The target was Trafficking protein particle complex subunit 2, from fungi.

Target sequence: MSYYFVIISPTDTPLFELTFGTSKAGGDGVARFRNGETARYMNQFIVHAALDVVEEVQWLTPNMWLKVIDNYAPTNSHISCFITGTNVRFMLLHQPSAISNASAGTRSSTISSTSIPQNPTSPQTEEAIRQFMNEAFELWVKTLMNPFYTIGKPIKSPVFRQRVVAAGRKWL

Starting minibinder sequence: GRGRRRPLSEDELIEIDNKMFSGEEPLSEEELAQYQEAIEGNEDLFEEILETYKENPSDYPKEFQKWFESQ

Predicted structure:
Amino acid sequence: MSYYFVIISPTDTPLFELTFGTSKAGGDGVARFRNGETARYMNQFIVHAALDVVEEVQWLTPNMWLKVIDNYAPTNSHISCFITGTNVRFMLLHQPSAISNASAGTRSSTISSTSIPQNPTSPQTEEAIRQFMNEAFELWVKTLMNPFYTIGKPIKSPVFRQRVVAAGRKWL
Amino acid sequence: GRGRRRPLSEDELIEIDNKMFSGEEPLSEEELAQYQEAIEGNEDLFEEILETYKENPSDYPKEFQKWFESQ
């Protein structure tokens, strides 16, 4: 499973971005997106397009956890959202990890299948993402309480980044 | 840890990070020392700071740059 996480301000600017892969089921923590070198720009477009869906569905529930709110079929991407009362959106794109075309023997095309033991739509995947979002939200609240953080500015703290990485390793 | 000082919490470390990057005021000698000790005791934090440092070394105080590059 490969992940693209972004915290988006009420004015649709990115406050924090992180790309990582699963550390579960023999994963090495490295993201391998289907769209290769253009993955960052493509994933940014997919997530920002999904904000239009968030605006529609956020009024259907009082809950901050909105679950999967959009899908992008061409890359088998699923976009989850956690939204705050101040309209800060925690967006997570996830997709089955791609396999390199580099020949590592006779198995490269066989193991490029989505049969690596991660189901992107399973209840276990959804629960893991919810737990990750809750930890990211707790870190966000602590950042807001910091007198030296300017609301609306990017989060540059490497301590914050390390904690988000650790939450990803723990849950995802 | 270092015997006579309590370890900083993650909240306190995030506060030092934000103070350092705000440019509003310099870190105190104690704040800098506590931050350096936290990095020495945490390889995962060291790796994250290394990545951030490579992107923008000038975001860090000159005294921190000298210390960090000696690690």

All structures and binding effects described here came from computation, not from experiment.

## Trial 1: K19N

The replacement K19N was predicted to diminish binding relative to the starting design, which served as the first template. K19, in the binder's first helix, had rested against target F148. The variant could not be placed reliably on the target, but asparagine was plausibly too short to cover that aromatic ring as lysine had. K19 was kept.

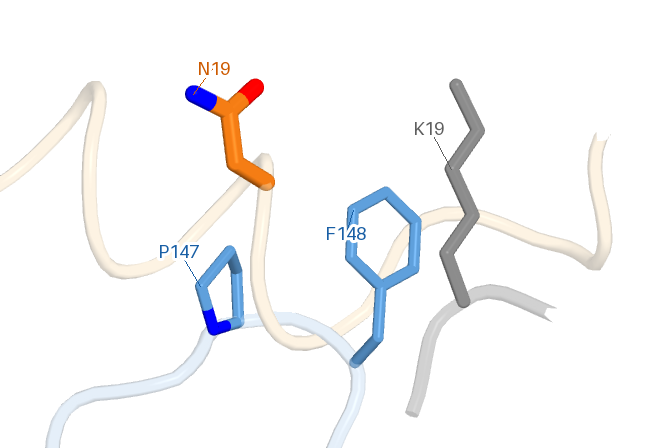
K19N overlaid on the template's pose near target P147 and F148, with the old side chain gray, the new one orange and target residues blue. Dashes in these pictures mark polar contacts in a single prediction; the description keeps to bonds found in a majority of the models.

## Trial 2: D17L

With D17L, predicted affinity decreased sharply. D17, also in helix 1, had touched target S157, P158 and V159, forming hydrogen bonds to S157 and the backbone of V159. No dependable complex emerged for the variant. A leucine side chain cannot form those bonds, which likely explained the loss, and the template stayed unchanged.

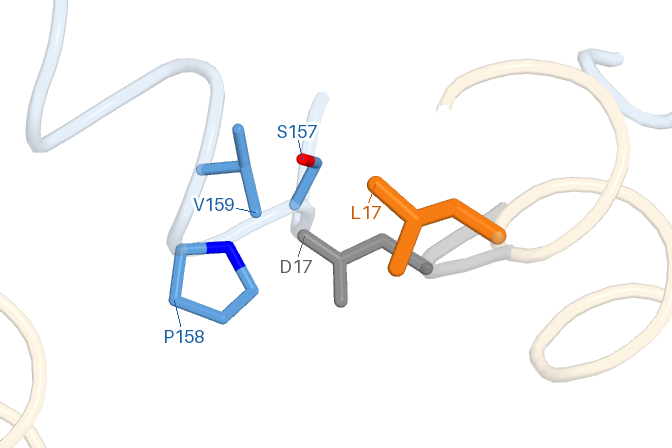
D17L overlaid on the template's pose beside target S157, P158 and V159.

## Trial 3: E10A and E25L

Together, E10A and E25L were predicted to diminish binding greatly. The binder's E10, in helix 1, had formed a salt bridge with target R163, while its loop residue E25 had leaned on target F148. The variant's binding arrangement was uncertain, and the loss could not be assigned to either replacement. Neither was carried forward.

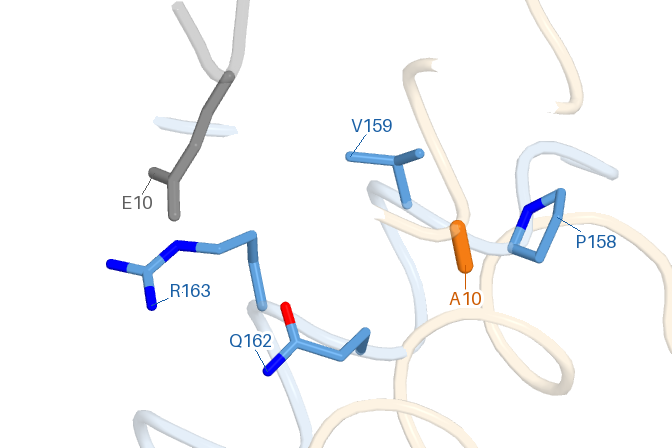
E10A overlaid on the template's pose near target V159, Q162 and R163.

## Trial 4: E10R

The E10R variant was predicted to bind far more weakly. It swapped the acidic partner of target R163 for another positive charge. Repulsion between the arginines was a reasonable explanation, although there was no trustworthy model of the new contacts. The template retained E10.

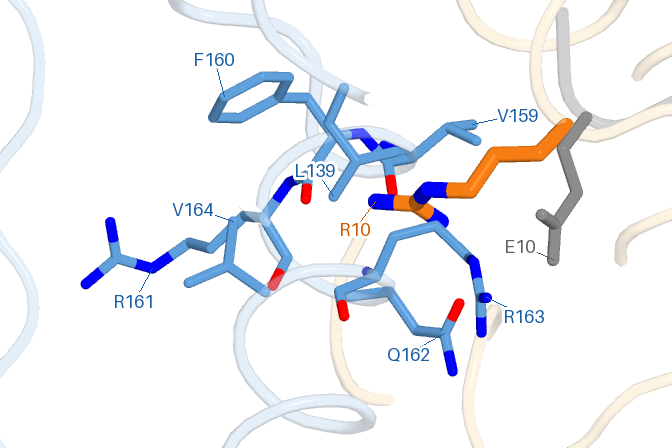
E10R overlaid on the template's pose near target V159, Q162 and R163.

## Trial 5: D17E

Predicted affinity increased with D17E. Glutamate preserved the hydrogen bonds to target S157 and the V159 backbone, along with the surrounding packing. Elsewhere, binder E10 gained contact with target V159, while binder F21 and D44 lost contact with target S157 and Q162, respectively. The longer side chain may have placed its carboxylate more comfortably, but the contacts did not clearly explain the gain. This variant became the template.

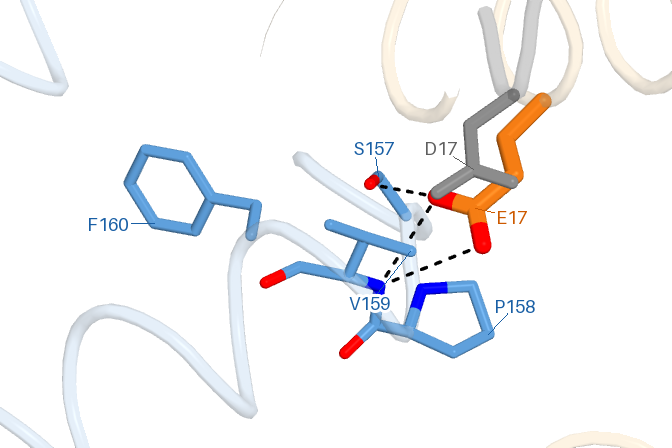
D17E beside target S157, P158, V159 and F160.

## Trial 6: Y35L

Y35L brought a large decrease in predicted affinity. Y35, in the binder's second helix, had only grazed target P158, and the variant had no reliable placement, so the contacts explained little. The tyrosine may instead have supported the binder's own fold. It stayed in the template.

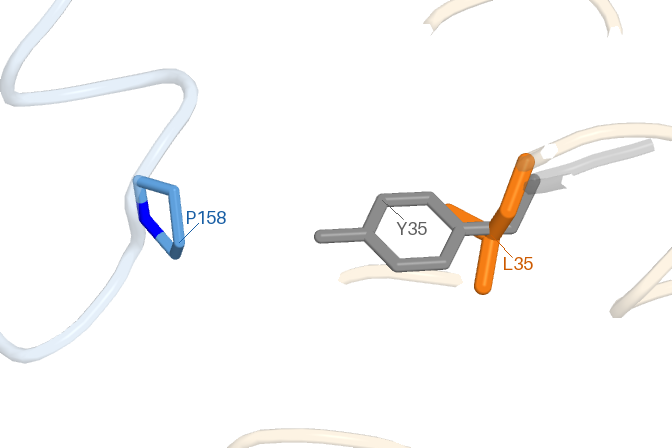
Y35L overlaid on the template's pose near target P158.

## Trial 7: S22L

The design carrying S22L was predicted to bind more weakly. In helix 1, serine had made only glancing contact with target F148, whereas leucine reached target Y149 and K153. Meanwhile, binder D11 stopped packing against target K142. The added packing apparently did not repay the cost of accommodating a larger side chain, and the replacement was dropped.

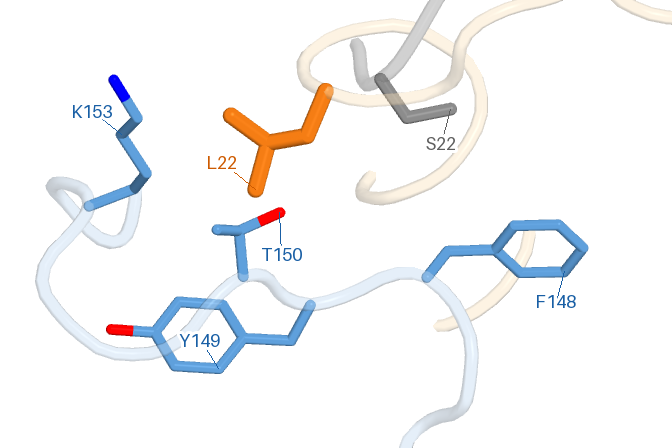
S22L among target F148, Y149, T150 and K153.

## Trial 8: I14E

I14E was predicted to boost binding. In helix 1, isoleucine had packed against target V159 and F160. Glutamate still touched V159 and added contact with target S157, a hydrogen bond to T143, a backbone hydrogen bond to N146 and a salt bridge with R163. Binder E15 also reached target P147, although binder E10 lost target V159, and binder D11 lost both its packing and its salt bridge with target K142.

The site had looked hydrophobic, but the polar groups around it probably made a carboxylate the better match. E14 entered the template.

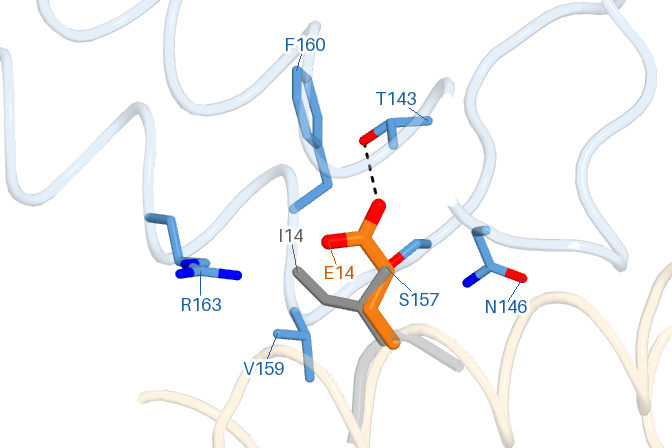
I14E among target T143, N146, S157, V159, F160 and R163.

## Trial 9: E17D and I49V

Combining E17D with I49V increased predicted affinity. The restored aspartate kept the hydrogen bonds to target S157 and V159, and valine in helix 3 touched target P158 as isoleucine had. Binder D11 regained its salt bridge with target K142 and binder L13 gained contact with target V159, while binder E14 and L45 lost contact with target S157 and P158, respectively.

Both replacements were carried forward. Because they came together, and in a template now containing E14, the result did not establish aspartate as better than glutamate at position 17.

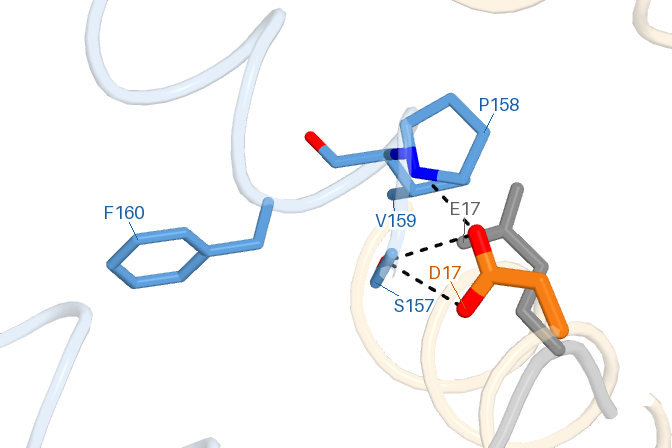
E17D beside target S157, P158, V159 and F160.

## Trial 10: L45G

With L45G, the binder was predicted to bind much more weakly. L45, in helix 3, had sat against target V159, and the variant yielded no convincing complex. Glycine offers no side chain for packing and tends to destabilize helices, so either effect could have contributed. L45 was retained.

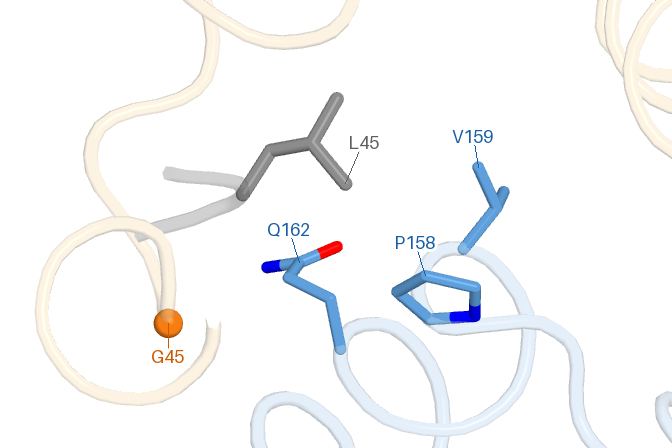
L45G overlaid on the template's pose near target P158, V159 and Q162.

## Trial 11: E14D

Predicted affinity decreased with E14D. Aspartate kept the salt bridge with target R163 but lost the hydrogen bonds to T143 and N146 and the packing against V159 and F160. Other contacts shifted too, including the loss of a salt bridge between binder D11 and target R163. Since the charge was unchanged, glutamate's extra reach seemed to matter. The template kept E14.

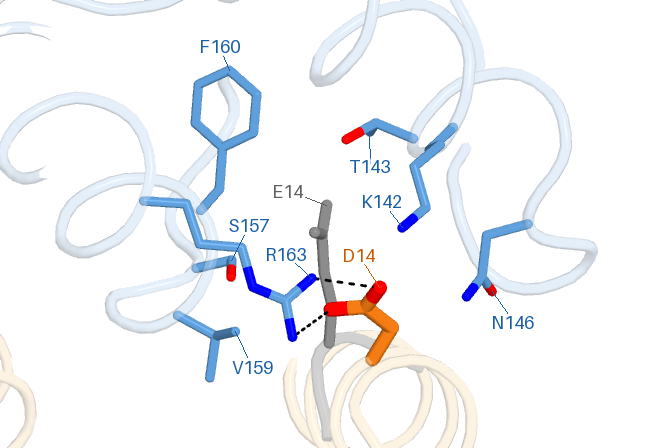
E14D among target T143, N146, V159, F160 and R163.

## Trial 12: D44N and V49S

The pair D44N and V49S was predicted to diminish binding severely. In the binder's third helix, D44 had touched target Q162 and formed a salt bridge with target R169, while V49 had rested on target P158. The new contacts could not be modelled with confidence. Losing the charge, the nonpolar surface or both may have been responsible, and neither replacement was kept.

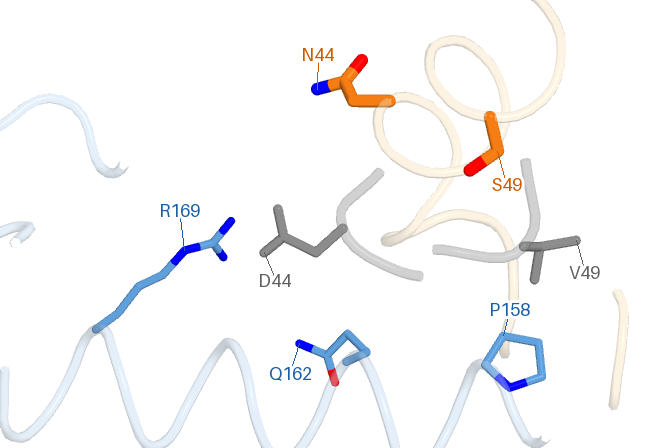
D44N and V49S overlaid on the template's pose near target P158, Q162 and R169.

## Trial 13: E10M

The E10M variant was predicted to bind more tightly. By this stage, binder E10 lay against target R163 without forming a salt bridge, and methionine preserved that contact, leaving no obvious structural reason for the gain. With binder D11 and E14 already pairing with that arginine, a flexible nonpolar chain may have covered it at a lower cost in shed water. This variant became the template.

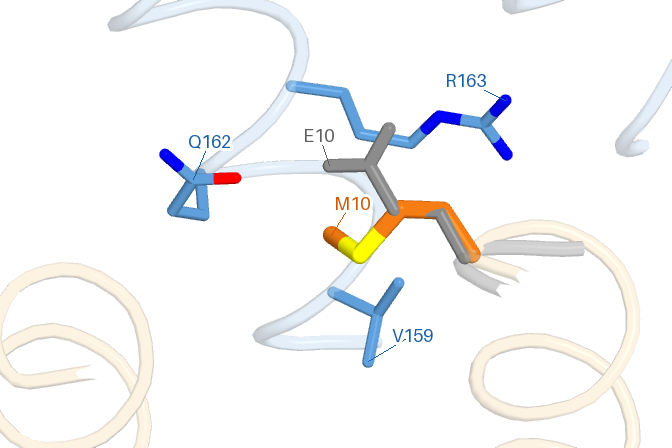
E10M near target V159, Q162 and R163.

## Trial 14: D17T

D17T decreased predicted affinity by a wide margin. Aspartate had supplied the hydrogen bonds to target S157 and the V159 backbone, and the variant's placement was unresolved. Threonine is polar, but its short, branched, neutral side chain probably could not stand in for a carboxylate, consistent with the result for leucine. D17 remained.

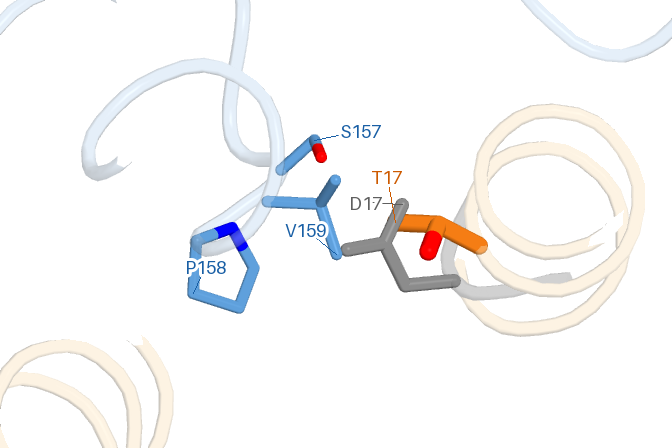
D17T overlaid on the template's pose beside target S157, P158 and V159.

## Trial 15: E15D and E48W

The design with E15D and E48W was predicted to bind more weakly. In helix 1, D15 formed a hydrogen bond to target N146 but gave up glutamate's packing along N146, P147 and F148. In helix 3, W48 added contacts with target L18 and V165 and a hydrogen bond to Q162, but forfeited the salt bridge with R161. Binder E14 also lost its backbone hydrogen bond to target N146. The losses apparently outweighed the gains, though neither replacement could be blamed alone. Both were dropped.

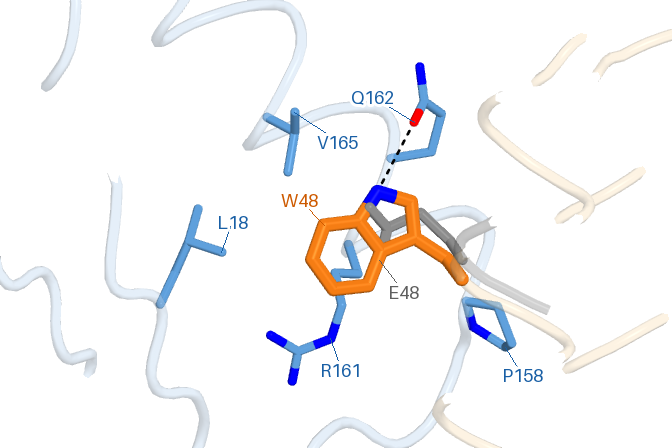
E48W among target L18, P158, R161, Q162 and V165.

## What the predictions favored

The best design came from trial 13. It differed from the start by E10M, I14E and I49V, and was predicted to bind far more tightly, with a confidently modelled interface.

Final sequence: GRGRRRPLSMDELEEIDNKMFSGEEPLSEEELAQYQEAIEGNEDLFEEVLETYKENPSDYPKEFQKWFESQ

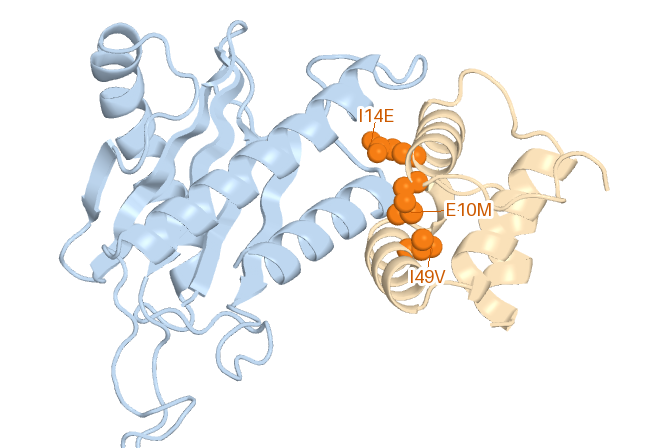
The whole final complex, with the target pale blue, the binder pale orange and side chains that differ from the start shown as orange spheres.

The predictions favored a binder whose first and third helices covered target P158 and V159 and supplied acidic partners for the polar groups around them. Binder position 17 did best with a carboxylate, from aspartate or glutamate, facing target S157 and the V159 backbone. Position 14 favored glutamate, long enough to link target T143 and R163, while position 10 favored methionine against that same arginine.

Binder L13, F21, L45 and V49 provided the central nonpolar packing, and binder E15, N18, K19 and E25 surrounded target F148. Binder D11, D44, E48 and D59 paired with target K142, R169, R161 and K156, respectively, although none of these salt bridges was tested alone.

The predictions disfavored the neutral side chains tried at binder position 17, arginine at 10, shortened side chains at 14, 19 and 45, and leucine at 22 or 35. Overall, they favored acidic side chains of suitable reach around an intact nonpolar center.